# Designing a nanobody against a Tetrasphaera beta helix protein

The target is a right-handed beta helix domain-containing protein from Tetrasphaera, possibly just one domain of it.

Target: MMTVKNNILLHNNHNRIGVFDNTVRGGIQVAGNDSPAIRLRNNTVGHNMALRNNDVKIAFVAKNNTIGGQGQCFGNDIAPTGSGNTAGGGLTGQCTNLD

Starting nanobody, numbered sequentially rather than by an antibody scheme: EVQLVESGGGLVQPGGSLRLSCAASGSNVIFDIMAWYRQAPGKGRELVAGIADEGSTNYADSVKGRFTISRDNAKNTLYLQMNSLRPEDTAVYYCAFYDKDPWGLKDKKYWGQGTLVTVSS

Computed backbone of the complex, before any changes:
């Protein structure tokens, strides 16, 4: 349930996380979560999309996100899977397979 | 009301195989994530394997290569094929299902009652 936002910050969550169909002027930060699933699809992000230090148990997916800055994936228990992600500043860390 | 019923547990010798099933009854609910957990005596409950609606799977390191998770969405049934069983796999195995609504007002998780697996000579 997302449209246009300044930033999306998701930290220390324990439930499933879905970030779908957002336009974010700033960045997306998904960090320090202990979650059965984290899914990010069809987002347009002005700055960085950072997926850091998440303990994701079952499904970690990033698809079709357009990132103005960097896609940063570090310290996650499993790497996200997916395709169709673009980042003006590059996909780094565990994100390098998501293009 | 959703009820989950596990079956297929039992006593098996080391190296043997078992197939666990978990069926949801009396429900029109569509499920997102289905998972098996286990709890050995004196230990906490741990994730064994999970499978998401889009097909993503994950396995505990201790069971990789030996256990295979699968689901039948038409029957709302979850399976765990357990091969090359070891005494350390002895535990009560629980299924857990999450409803399809990860965005929704309800992030609802359902648990089964458990089925005992004993691996012993």
């Amino acid at each position: 349930m997302m449209t246009v936002k300044n930033n999306i910050l998701l930290h220390n969550n324990h439930n499933r996380i879905g970030v779908f169909d957002n336009t974010v002027r700033g960045g997306i930060q998904v960090a320090g979560n202990d979650s059965p699933a984290i899914r990010l699809r069809n987002n347009t992000v002005g700055h960085n999309m950072a997926l850091r230090n998440n303990d994701v148990k079952i499904a970690f997916v990033a698809k079709n996100n357009t990132i103005g800055g960097q896609g940063q994936c570090f310290g996650n228990d499993i790497a996200p899977t997916g395709s169709g992600n673009t980042a003006g500043g590059g996909l780094t860390g565990q994100c390098t397979n998501l293009d | 009301e959703v009820q989950l019923v596990e079956s297929g547990g039992g006593l098996v010798q080391p190296g043997g195989s078992l197939r666990l099933s978990c069926a949801a009854s009396g429900s029109n609910v569509i499920f997102d994530i289905m998972a098996w957990y286990r709890q050995a005596p004196g230990k906490g409950r741990e994730l064994v394997a999970g499978i998401a609606d889009e097909g993503s799977t994950n396995y505990a390191d201790s069971v990789k290569g030996r256990f295979t998770i699968s689901r039948d969405n038409a029957k709302n049934t979850l399976y765990l094929q357990m091969n090359s069983l070891r005494p350390e796999d002895t535990a009560v195995y629980y299924c857990a299902f999450y409803d399809k609504d990860p965005w929704g007002l309800k992030d609802k998780k359902y648990w089964g009652q458990g089925t005992l697996v004993t691996v012993s000579s």

All structures and binding outcomes here are computer predictions, not measurements.

## 1. D32P

Problem: Is the nanobody predicted to bind better or worse after D32P?

Solution: Far worse, apparently. In CDR1, the binder's D32 forms salt bridges with the target's R16 and R39. Proline has no charge and restricts the backbone, which may explain why the model cannot place this variant reliably.

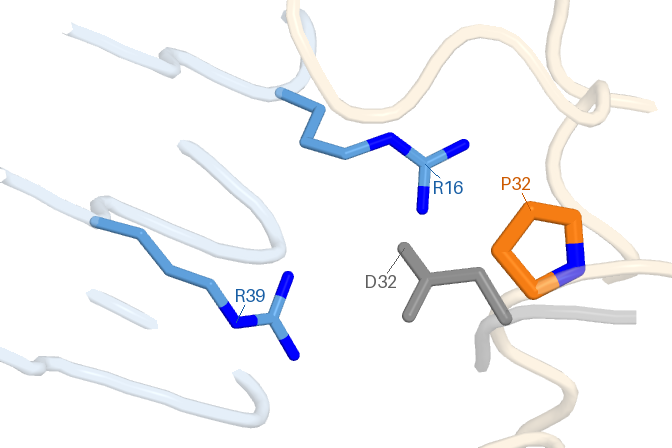
D32P beside target R16 and R39, with the old side chain gray, the new one orange and target residues blue. In every panel, a dashed line is a polar contact in that particular model; the text counts only contacts that most of the models share.

## 2. I33L+K106R

Problem: What verdict would you give I33L+K106R for binding the target?

Solution: Favourable; predicted binding goes up, and this becomes the baseline. L33 in CDR1 keeps isoleucine's contacts with target R16, P36 and I58 and adds A37. Neither residue at CDR3 position 106 engages the target consistently. Leucine's shape plausibly fits this largely nonpolar patch better, though the swaps are not tested separately.

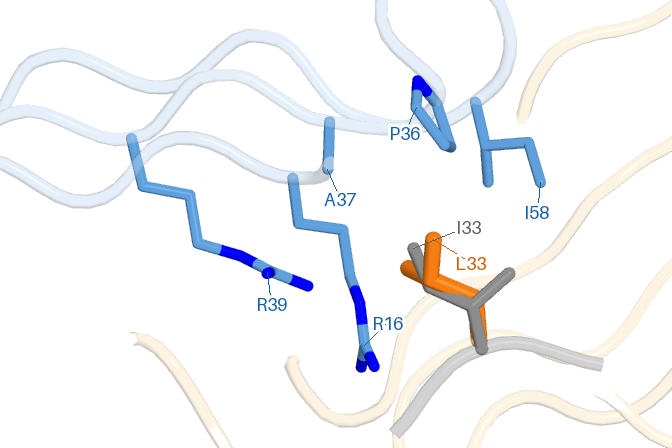
I33L among target R16, P36, A37 and I58.

## 3. P102H

Problem: Would the P102H variant outcompete the baseline for the target?

Solution: Yes, it is predicted to, and it becomes the baseline. P102 in CDR3 has no lasting contact, and histidine only grazes target R16. However, binder L105 gains a backbone hydrogen bond to target N15, and binder D107 now rests against R16. Removing proline may let the loop settle.

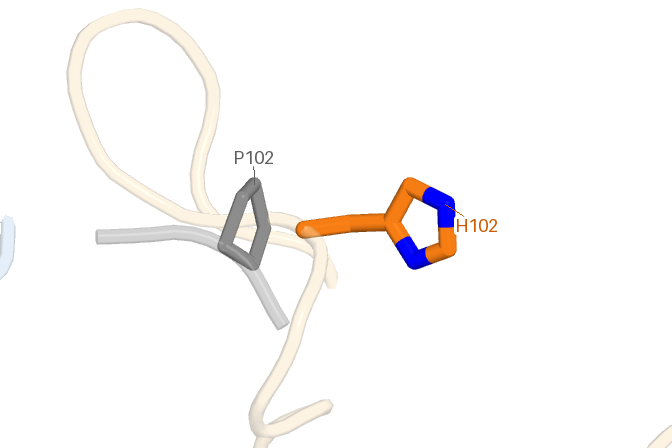
P102H, with no target residue near enough to draw.

## 4. D32E+I51A

Problem: Any binding penalty from D32E+I51A?

Solution: Yes, a large predicted penalty. E32 keeps both salt bridges, and CDR2 position 51 only brushes target I58 either way. Binder D53 and W103 gain contacts with target R39, but binder S56 loses target A59, and L105 loses its bond to N15. The longer acid or the smaller residue at 51 could be shifting the loops.

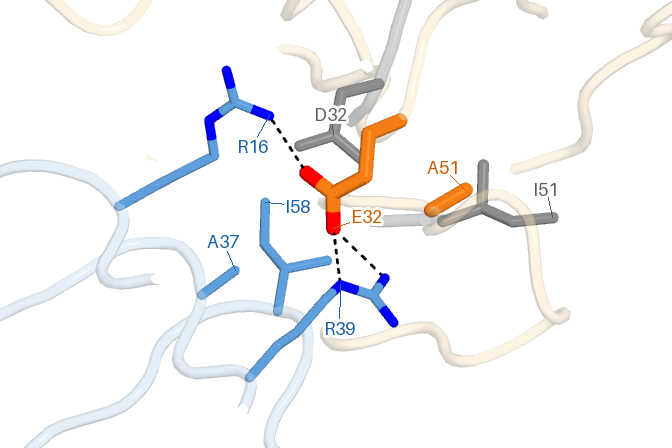
D32E+I51A near target R16, R39 and I58.

## 5. H102D

Problem: Should binding be better or worse after H102D?

Solution: Neither; it is predicted to be similar, so H102 stays. Both residues only graze target R16. This suggests that the earlier gain owes more to losing proline than to gaining histidine.

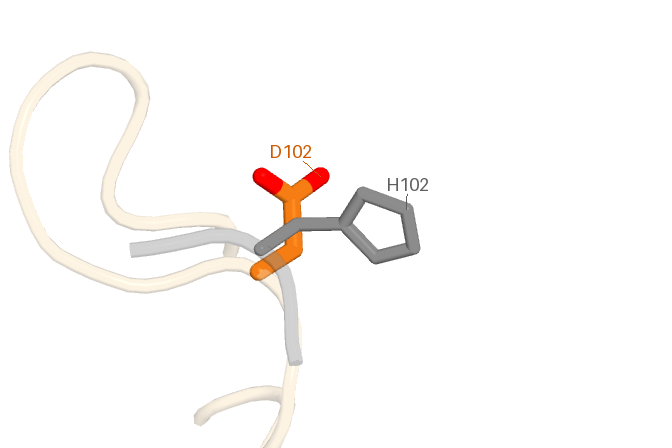
H102D, with no target residue in drawing range.

## 6. N28T+S56I

Problem: What is your verdict on N28T+S56I?

Solution: Favourable; computed binding rises, making this the baseline. CDR1 position 28 holds no regular contact before or after. In CDR2, both serine and isoleucine lie against target A59, but isoleucine offers more nonpolar surface. That is a plausible source of the gain, though N28T may contribute.

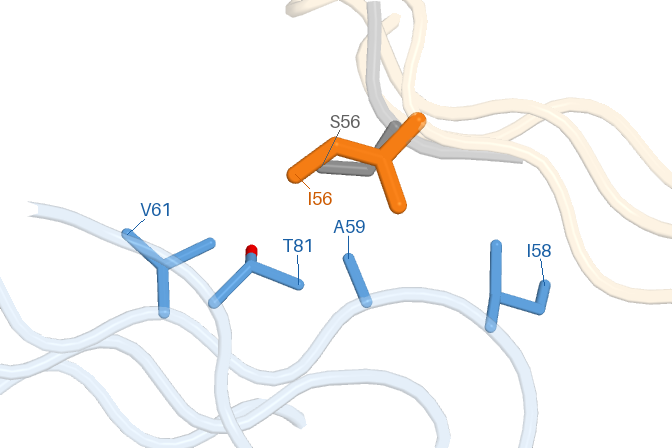
S56I near target I58, A59, V61 and T81.

## 7. D32S+G104A

Problem: Would D32S+G104A outcompete the baseline?

Solution: No, it is predicted to lose badly, with no dependable binding arrangement. Serine cannot replace D32's salt bridges to target R16 and R39. Alanine may also strain CDR3 where G104's backbone hydrogen-bonds to target N15. Either swap could be responsible.

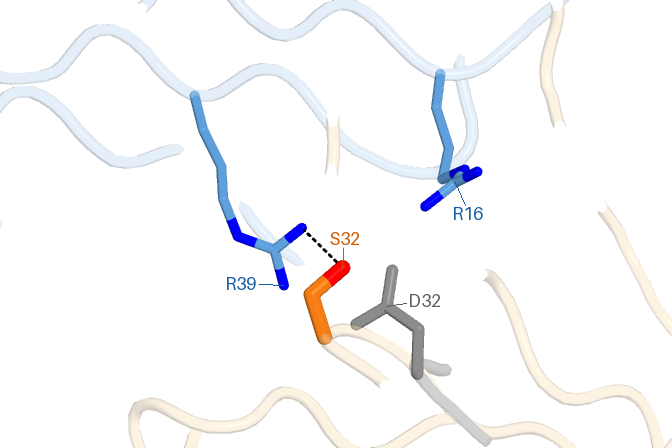
D32S beside target R16 and R39.

## 8. G50T

Problem: Does G50T carry a binding penalty?

Solution: Yes, a large one in the model. G50 in CDR2 scarcely meets target I58, whereas threonine presses against it. Binder N58 loses its own contact with I58, and its hydrogen bond moves from the backbone of target K57 to that of I58. The added bulk probably crowds this spot.

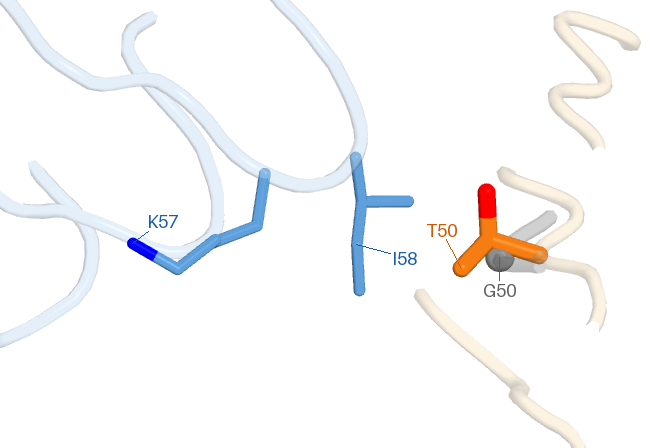
G50T beside target K57 and I58.

## 9. G50I+D99E

Problem: Better or worse binding after G50I+D99E?

Solution: Far worse, by prediction, and the complex is no longer modelled with confidence. Isoleucine puts still more bulk near target I58, consistent with crowding at position 50. D99 in CDR3 hydrogen-bonds to target R16 through its backbone, and the effect of lengthening it cannot be separated here.

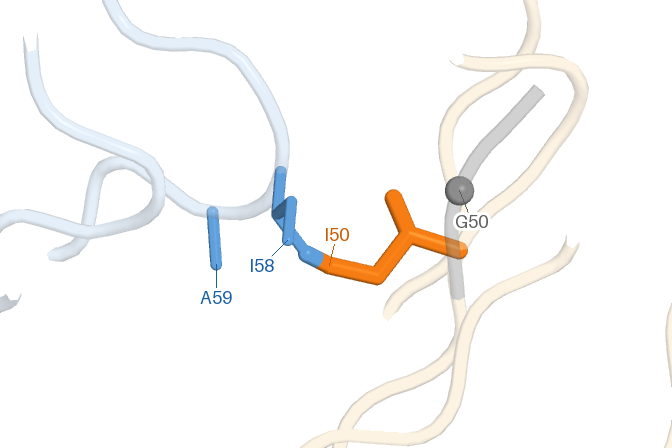
G50I near target I58 and A59.

## 10. R106L

Problem: How would you judge R106L for binding?

Solution: Unfavourable; predicted binding goes down. R106 lightly touches target N15, leucine makes no persistent contact, and neighbouring L105 loses its backbone bond to N15. A long, charged side chain may help hold CDR3 in shape.

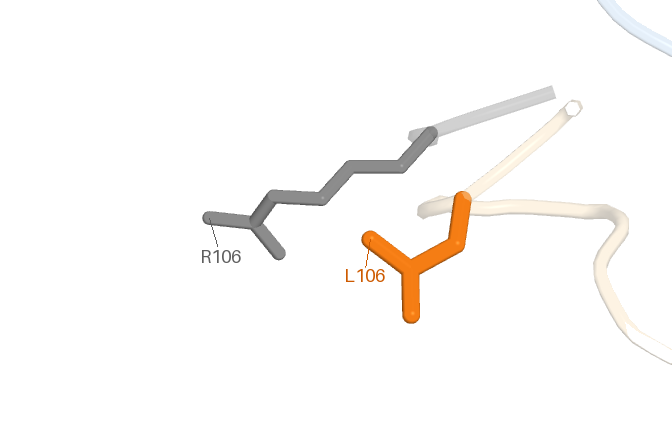
R106L, with no target residue close enough to show.

## 11. Y98R+L105G

Problem: Would Y98R+L105G beat the baseline for the target?

Solution: No, it is expected to lose. Like tyrosine, R98 in CDR3 lies against target R16 and P36, but it brings positive charge close to R16. Binder positions 104 and 105 both lose their backbone bonds to target N15. Repulsion and a looser loop are both plausible causes.

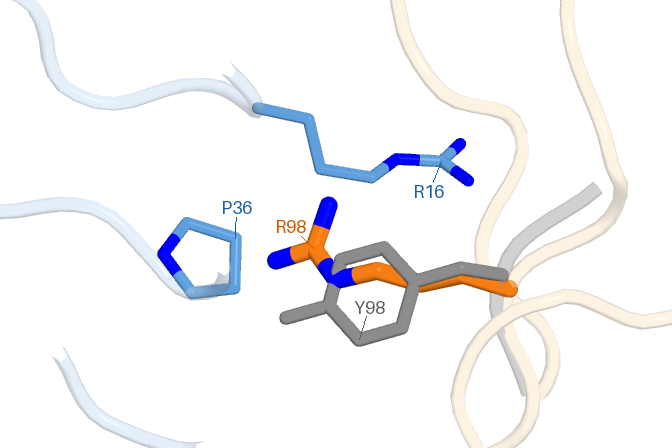
Y98R beside target R16 and P36.

## 12. H102D+D107Q

Problem: Any penalty from H102D+D107Q?

Solution: Yes, a predicted penalty. Position 102 now makes a backbone bond to target R16 with either residue. Q107 keeps aspartate's other contacts with target N15 and R16 but trades the R16 salt bridge for a hydrogen bond. Binder W103 loses target F20, and G104 loses its bond to N15. Since H102D alone is neutral on an earlier baseline, D107Q is the likelier cause.

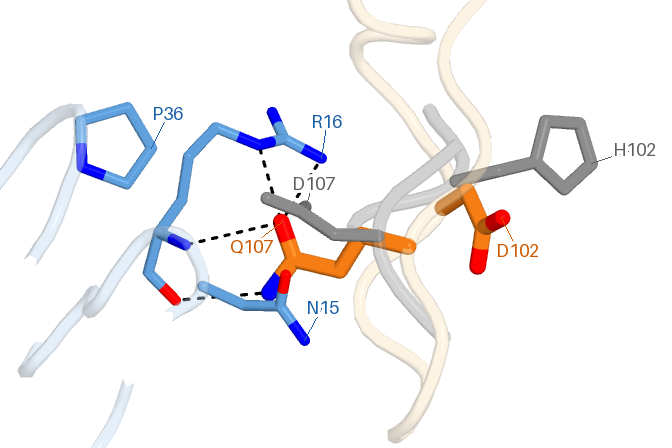
H102D+D107Q near target N15, R16 and P36.

## 13. D32Y+G104S

Problem: Would binding improve or worsen after D32Y+G104S?

Solution: It is predicted to worsen sharply, and the binder's placement becomes uncertain. Tyrosine is bulky and lacks the charge that pairs D32 with target R16 and R39. Serine may also disturb G104's backbone bond to target N15, so the blame is unresolved.

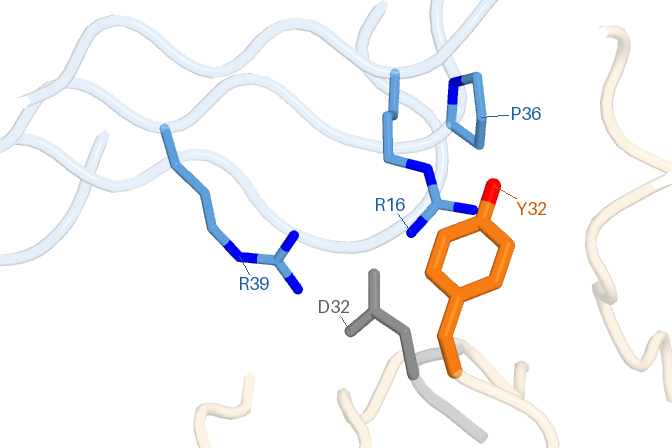
D32Y among target R16, P36 and R39.

## 14. G50S+Y98P

Problem: What verdict does G50S+Y98P earn?

Solution: Very unfavourable; predicted binding falls steeply, with no trustworthy docked structure. Serine adds a side chain near target I58. Proline removes the aromatic ring lying against target R16 and P36 and may distort the base of CDR3. Either could suffice.

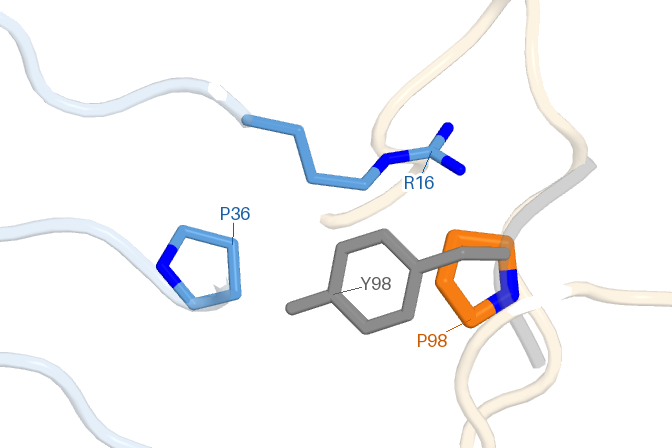
Y98P near target R16 and P36, with the variant overlaid on the earlier design's pose.

## 15. I30T

Problem: Would I30T outcompete the baseline?

Solution: Plausibly not; the model has them evenly matched, and I30 stays. Neither residue at this CDR1 position keeps in contact with the target, which probably explains the tolerance.

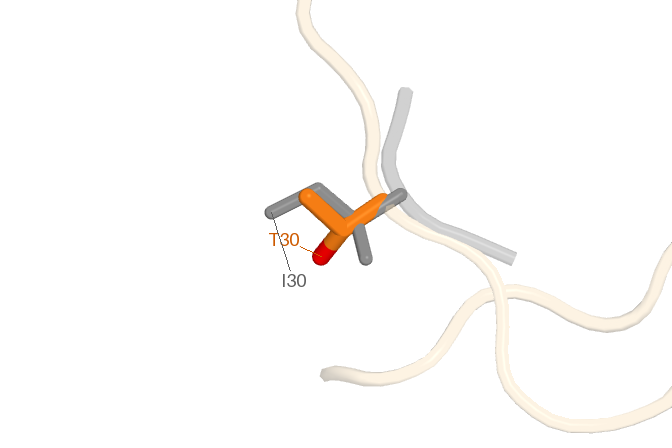
I30T, with no target residue nearby to draw.

## 16. N58G

Problem: Is there a binding cost to N58G?

Solution: None predicted, and no bonus either, so N58 stays. This CDR2 asparagine hydrogen-bonds to the backbone of target K57 and rests against I58, while glycine only skims both. Binder W103 also loses target I17. These contacts seem dispensable, suggesting that G50T's penalty involves more than disturbing N58.

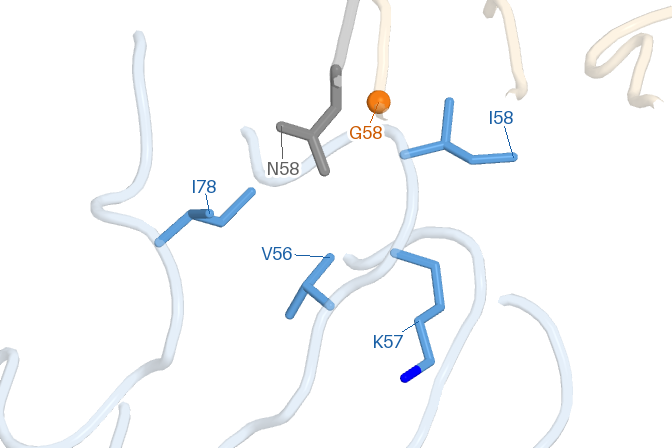
N58G beside target V56, K57, I58 and I78.

## 17. T28N+L33I

Problem: Better or worse binding after T28N+L33I?

Solution: Worse, the model suggests. Both swaps restore starting residues. Position 28 still has no regular contact, while I33 keeps target R16 and P36 but loses A37 and I58, although framework L47 picks up I58. This again points to leucine fitting better, without isolating it.

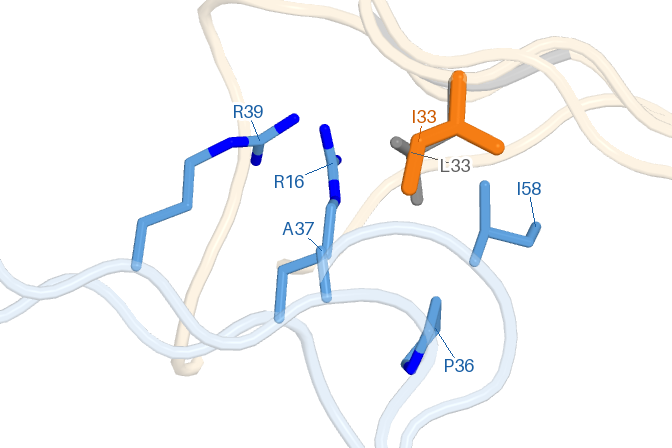
L33I among target R16, P36, A37 and I58.

## What the target wants

The best design is variant 6, carrying N28T+I33L+S56I+P102H+K106R. It is predicted to bind far better than the start, with a confidently modelled interface.

Final sequence: EVQLVESGGGLVQPGGSLRLSCAASGSTVIFDLMAWYRQAPGKGRELVAGIADEGITNYADSVKGRFTISRDNAKNTLYLQMNSLRPEDTAVYYCAFYDKDHWGLRDKKYWGQGTLVTVSS

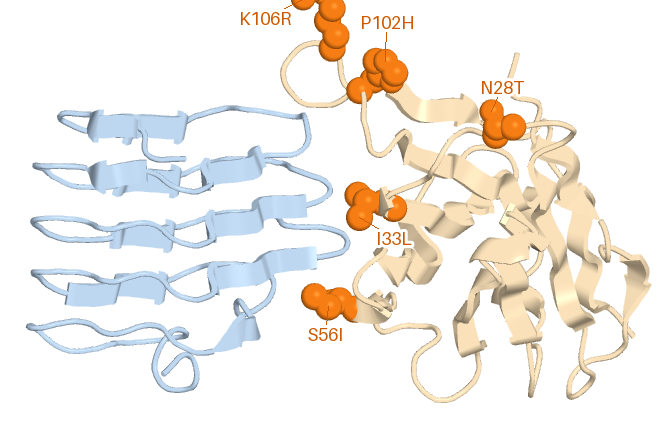
The final complex, with the target pale blue, the binder pale orange and side chains that differ from the start as orange spheres.

The predictions favour acids facing the target's arginines. Binder D32 bridges R16 and R39, D107 pairs with R16, and E54, never swapped, pairs with R39 and R41. Every variant replacing D32 fares far worse, though only D32P does so as a single swap.

They also favour well-fitted hydrophobic and aromatic side chains: binder L33 against target P36, A37 and I58, I56 against A59, Y98 against R16 and P36, and W103, also never swapped, across R16, I17, G18 and F20. CDR3 adds backbone hydrogen bonds from positions 99 and 102 to target R16 and from 104 and 105 to N15. Keeping G104, L105 and R106 appears to support that arrangement.

The predictions argue against any side chain at binder position 50, proline at 32 or 102, leucine at 106, and probably positive charge beside target R16 or a neutral residue at 107. They leave room for threonine at 30, glycine at 58 and aspartate at 102.